Interviewer: This site on a YfiR family protein mixes exposed hydrophobic side chains with charged ones, so a binder must cover the former without stranding the latter.

The target is MRQVVLGIISFTRWPTTPVHLHLCVTGRPDYAAGLTDTLQAGSTVLDVQRVRFDDLALGIACDVVYLGTLANGERTRVRAALAGHPVLTIAEHDPSCTAGSMFCLTVESERVTFEINLDAVARSGVRVHPNVLNLARPPVTP

The starting minibinder is MLEELDLPGYTQAYLERFEDGDRQLYLASRLADGSEVRLYALASRGRIAFWLQAESDSPEARRELRRQVREARRILRRLQ

How do they meet?

Designer: The binder lays a sheet across target Leu118, Pro130 and Leu133, with acidic residues facing target Arg13 and Arg127. Every structure and binding effect here is a computed estimate that experiments would have to confirm. Mutations are always in the binder; residues numbered above 100 belong to the target.

Interviewer: What about asparagine in place of both Glu16 and Ala49?

Designer: The mutant ranks better and becomes the incumbent. On strand 5, Asn49 keeps alanine's contact with Pro130 and reaches His129, while binder Trp51 picks up Val132. Position 16 loses only a faint touch on Ala122. The added coverage may help, but neither mutation is isolated.

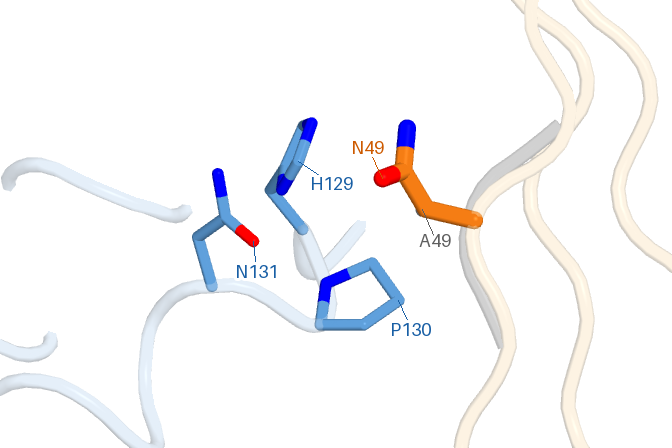
Asparagine in place of Ala49 near target His129, Pro130 and Asn131, with the old side chain gray, the new orange and the target blue. Each close-up shows one of several predicted models, with close polar atoms joined by dashes; some don't hold up in repeat predictions, and the text doesn't count them.

Interviewer: Histidine in place of Phe18, with alanine in place of Asp20?

Designer: The ranking holds level, so the incumbent stays. His18 still lies against Arg127 and adds Gly125, but Ala20 gives up the loop's salt bridges to target Arg13 and Arg127. New contacts elsewhere, including a hydrogen bond from binder Asn16 to the Ser124 backbone, may compensate.

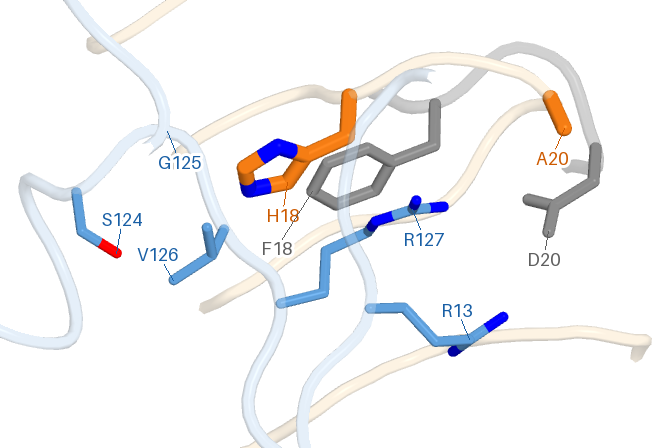
Histidine in place of Phe18 and alanine in place of Asp20, near target Arg13, Gly125 and Arg127.

Interviewer: Methionine in place of Phe18, and histidine in place of Asn49?

Designer: That is a predicted loss. Both keep their partners, but binder Leu42 leaves His129 and binder Gln53 loses its hydrogen bond to the Ile116 backbone. Other hydrogen bonds form, so the cause is uncertain.

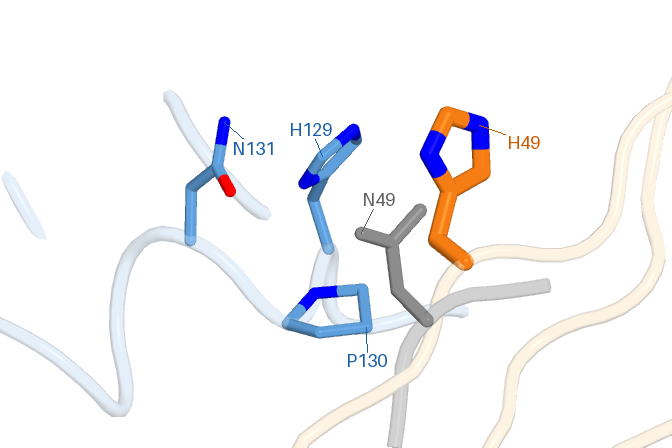
Histidine in place of Asn49, beside target His129 and Pro130.

Interviewer: Aspartate in place of Tyr14?

Designer: No change is predicted, and Tyr14 stays. On strand 2, packing against Arg123 gives way to a salt bridge with it, apparently an even trade.

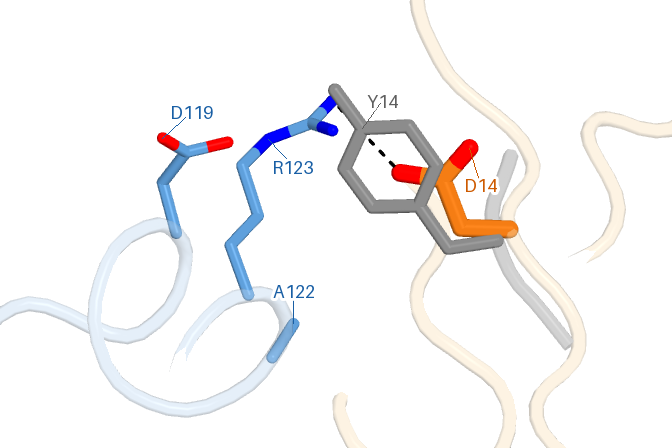
Aspartate in place of Tyr14, near target Asp119, Ala122 and Arg123.

Interviewer: Leucine in place of Gln24, plus tyrosine in place of Arg38?

Designer: It ranks worse, with no reliable bound structure. Gln24, on strand 3, grazes Val121, Ala122 and Val126 through Val128; Arg38, on strand 4, brushes Leu118. Such light contacts don't reveal which mutation is responsible.

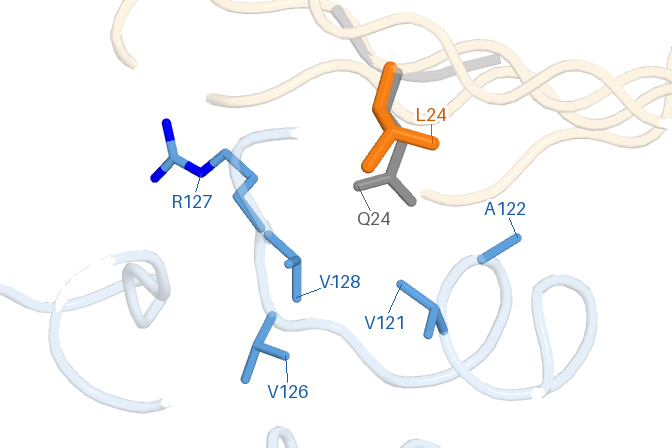
Leucine in place of Gln24, near target Val121, Ala122 and Arg127.

Interviewer: Asparagine in place of Asp20, and threonine in place of Arg38?

Designer: A large predicted loss, and the binder's placement becomes uncertain. Asparagine lacks the charge for Asp20's salt bridges, but the mutant with alanine there held level. Losing binder Arg38 could matter, though it never changes alone.

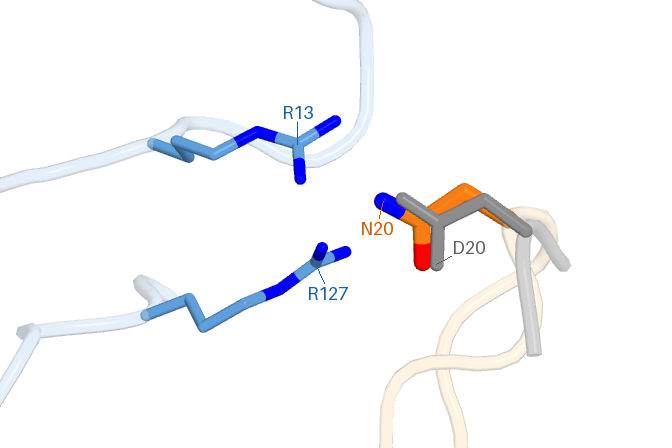
Asparagine in place of Asp20, laid onto the incumbent's pose near target Arg13 and Arg127.

Interviewer: Phenylalanine in place of Gln24?

Designer: This ranks far worse, without a credible pose. Glutamine only skims the target, yet there may be no room for a rigid ring, or the nearby backbone may favor a polar neighbor.

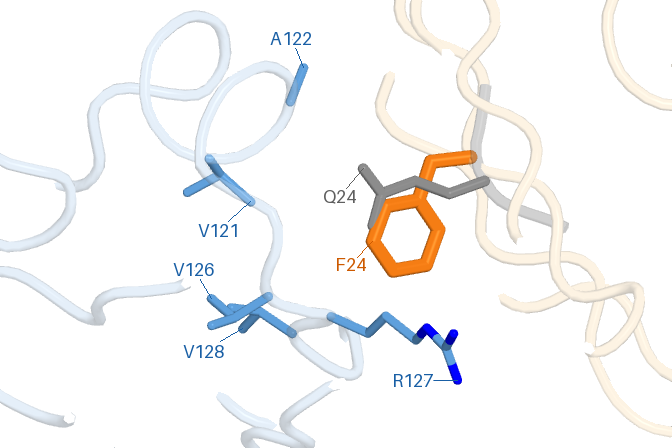
Phenylalanine in place of Gln24, near target Val121, Arg127 and Val128.

Interviewer: Aspartate in place of Phe18, with valine in place of Trp51?

Designer: It ties with the incumbent, which stays. Asp18 adds a salt bridge to the packing against Arg127. Val51 keeps Leu118, Pro130 and Leu133 but cannot reach Ile116 or Val132. A gain might be offsetting a loss.

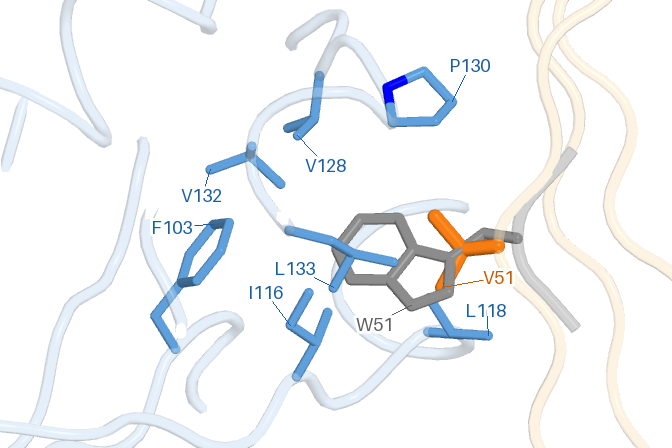
Valine in place of Trp51, near target Leu118, Pro130 and Leu133.

Interviewer: And aspartate in place of Phe18 alone?

Designer: It is predicted to impair binding severely, leaving no dependable pose. That undercuts the idea of a simple gain from the salt bridge. Replacing the ring against Arg127 with an acid is tolerated alongside binder Val51 but not Trp51, and the contacts don't explain why.

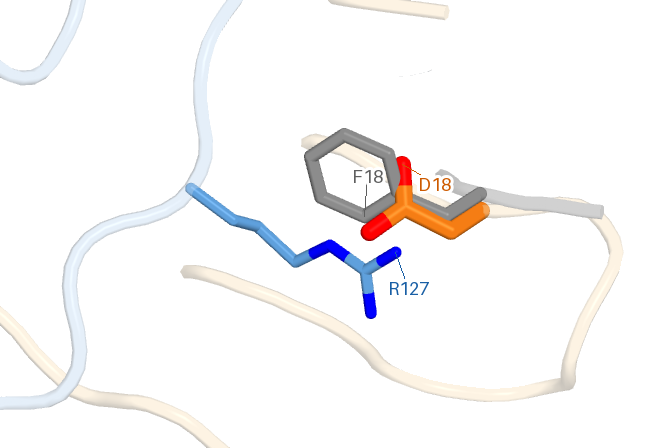
Aspartate in place of Phe18, beside target Arg127.

Interviewer: Leucine in place of Tyr26?

Designer: The mutant ranks far worse and cannot be placed confidently. From strand 3, tyrosine covers Leu118, Asp119 and Ala122 on a target helix. Branched leucine probably cannot reproduce that broad, flat surface.

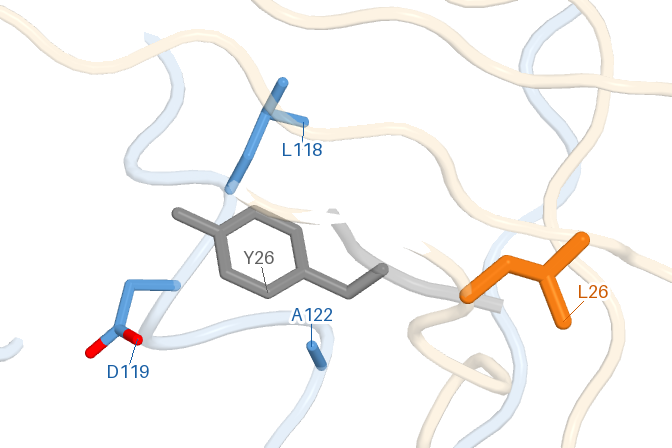
Leucine in place of Tyr26, laid onto the incumbent's pose near target Leu118, Asp119 and Ala122.

Interviewer: Threonine in place of Gln24?

Designer: A predicted gain, making this the incumbent. Thr24 merely brushes Arg127, and binder Tyr40 loses Pro130, so added contact isn't the explanation. Threonine is small, polar and well suited to strands, which may let the sheet settle where bulkier hydrophobic residues did not.

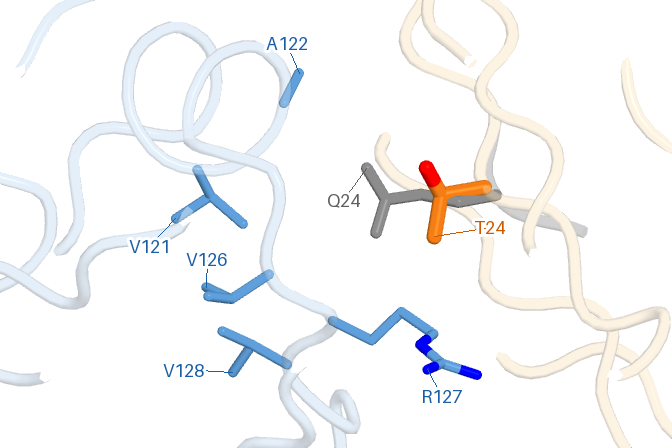
Threonine in place of Gln24, near target Val126, Arg127 and Val128.

Interviewer: Methionine in place of Phe18, with threonine in place of Tyr26?

Designer: Together they are predicted to impair binding. Met18 keeps Arg127 but drops Gly125. Thr26 retains only Leu118, though binder Tyr14 takes up Asp119 and Ala122. That fits a need for the ring at 26, but methionine may share the blame.

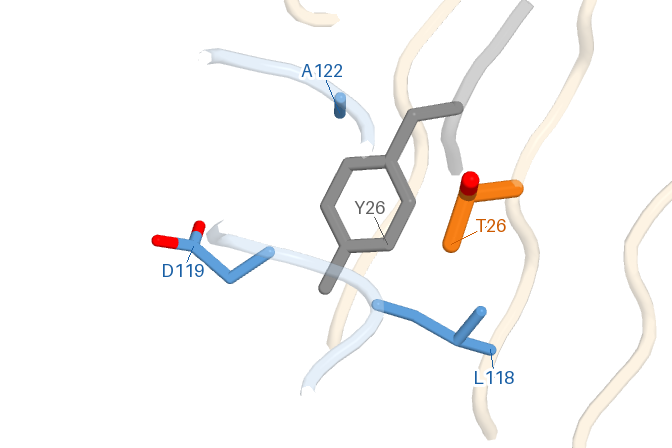
Threonine in place of Tyr26, near target Leu118, Asp119 and Ala122.

Interviewer: Valine in place of Leu42, and histidine in place of Arg45?

Designer: The pair ranks worse. On strand 4, leucine spans Arg127, His129 and Pro130, whereas shorter valine reaches only the proline. His45 removes a loop charge close to target Arg13, but any relief from repulsion seems insufficient.

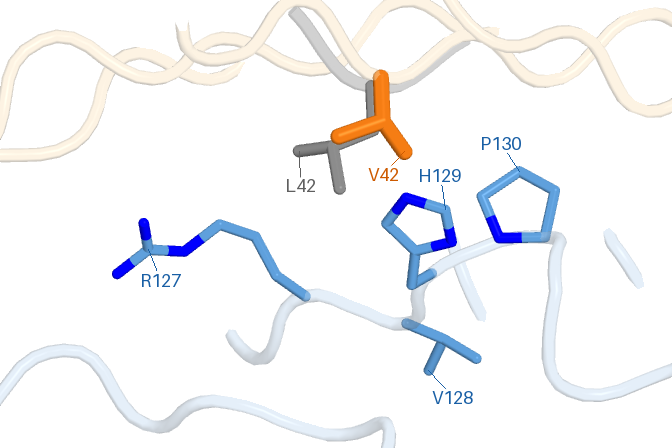
Valine in place of Leu42, near target Arg127, His129 and Pro130.

Interviewer: Proline in place of Asp22, with serine in place of Gln53?

Designer: The predicted loss is large, and no trustworthy pose emerges. Asp22 pairs with target Arg13 and Arg127; proline removes that charge and may distort strand 3. Serine is probably too short to copy Gln53's hydrogen bond to the Ile116 backbone and its packing on Leu118. Either could be responsible.

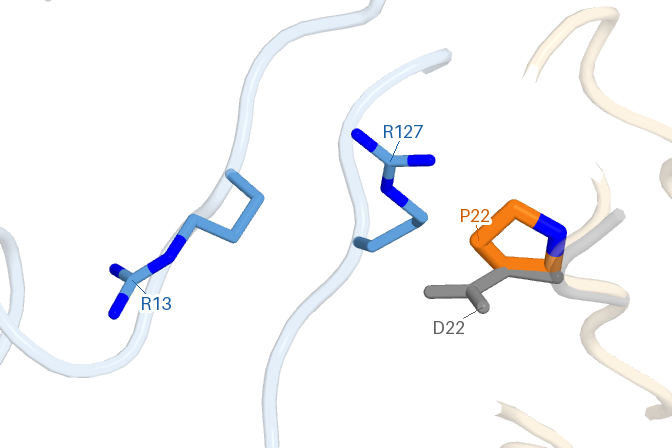
Proline in place of Asp22, near target Arg13 and Arg127.

Interviewer: Threonine in place of Gln12, and methionine in place of Trp51?

Designer: This ranks far better and takes over as incumbent. Thr12 gives up a hydrogen bond to Asp119. Met51 sheds Phe103, Ile116 and Val132, keeps Leu118, Pro130 and Leu133, and adds Val128, while binder Tyr40 gains Ala122. A flexible chain may fit this hydrophobic patch more snugly than tryptophan, although the credit belongs to the pair.

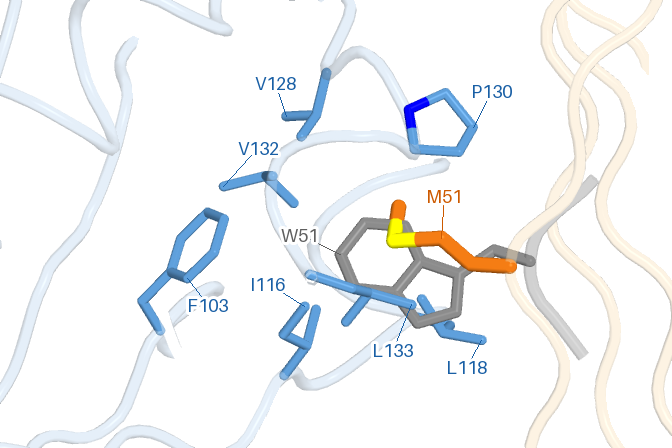
Methionine in place of Trp51, among target Leu118, Val128, Pro130 and Leu133.

Interviewer: Tyrosine in place of Phe50?

Designer: The ranking is essentially unchanged, so Phe50 stays. Either ring on strand 5 hardly reaches Pro130, presumably leaving the hydroxyl little to do.

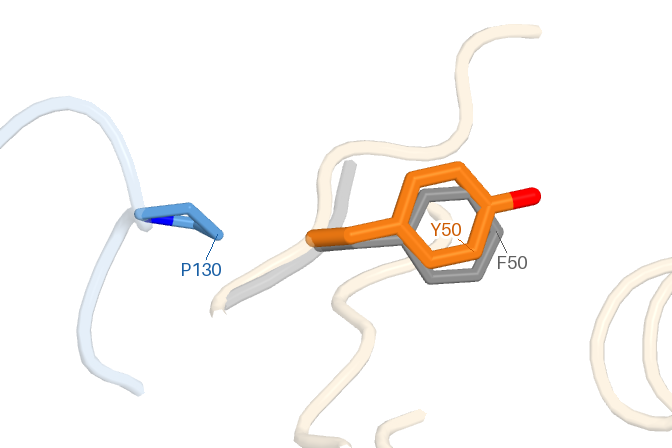
Tyrosine in place of Phe50, near target Pro130.

Interviewer: Isoleucine in place of Leu42, plus valine in place of Met51?

Designer: That brings a predicted loss. Ile42 drops Arg127 and His129, Val51 drops Val128, and binder Tyr14 loses its hydrogen bond to Arg123. Both replacements branch close to the backbone and seem to lack reach.

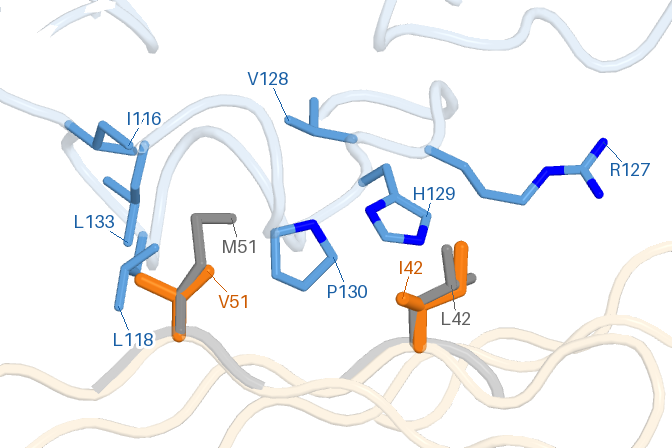
Isoleucine in place of Leu42 and valine in place of Met51, near target Arg127, Val128, His129 and Pro130.

Interviewer: Tryptophan in place of Phe18, with isoleucine in place of Met51?

Designer: They rank alongside the incumbent without displacing it. Ile51 loses Val128, while the larger ring at 18 extends from Arg127 across Gly125 and Val126. Those effects may cancel.

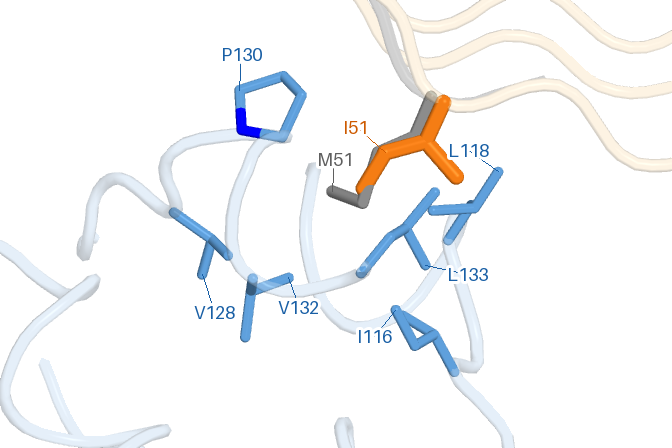
Isoleucine in place of Met51, near target Leu118, Val128 and Leu133.

Interviewer: Tyrosine in place of Asp22, and methionine in place of Leu42?

Designer: This mutant ranks worse. Tyr22 rests against Arg127 but forfeits the salt bridges, and Met42 holds only Pro130. Binder Tyr14 and Tyr40 also lose hydrogen bonds. Since methionine is long, leucine's shape may matter as much as its reach.

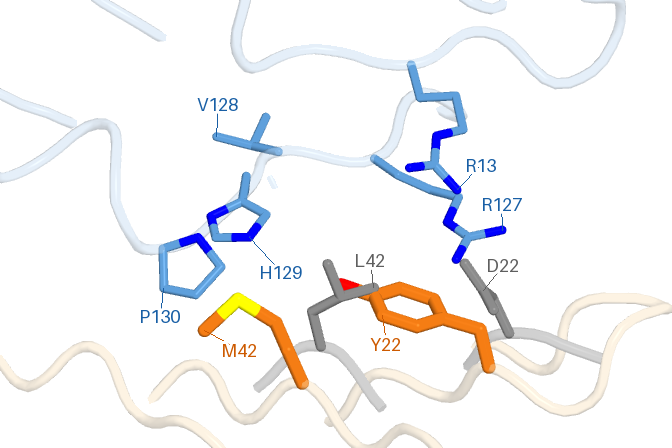
Tyrosine in place of Asp22 and methionine in place of Leu42, near target Arg13, Arg127 and Pro130.

Interviewer: Which design comes out best overall?

Designer: The one carrying Thr12, Asn16, Thr24, Asn49 and Met51. It ranks far better than the start, with a confidently predicted interface.

Its sequence is MLEELDLPGYTTAYLNRFEDGDRTLYLASRLADGSEVRLYALASRGRINFMLQAESDSPEARRELRRQVREARRILRRLQ

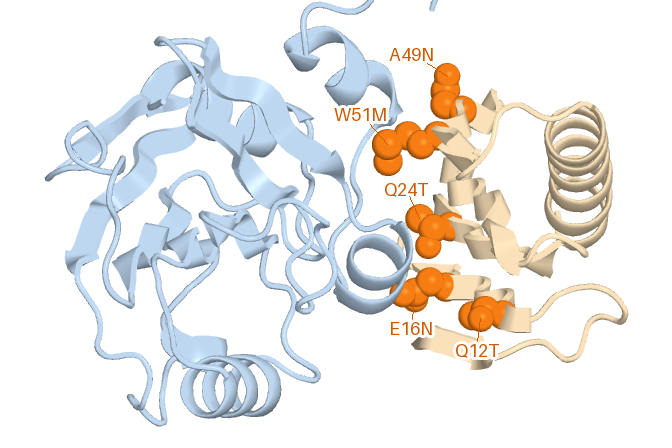
The final complex, with the target pale blue, the binder pale orange and side chains that differ from the start as orange spheres.

Interviewer: So what does this target want from a binder?

Designer: The predictions favor fitted hydrophobic cover over sheer bulk: methionine at binder position 51 against Leu118, Val128, Pro130 and Leu133, tyrosine at 26 along the helix, and leucine at 42 across Arg127, His129 and Pro130. Binder Tyr40 and Gln53 add packing and hydrogen bonds to the target backbone, though neither is tested alone, and Asn49 covers His129 and Pro130.

Around target Arg13 and Arg127, they favor aspartate at binder position 22 and a ring at 18, while the acid at 20 appears less essential. Target Arg123 accepts tyrosine or aspartate at 14. Position 24 does best small and polar.

They argue against bulky hydrophobic residues at 24, trimming Tyr26, or adding an acid at 18 just because an arginine is near. Replacements at 22, 38 and 42 also warrant caution, though those predicted losses all come from paired mutations.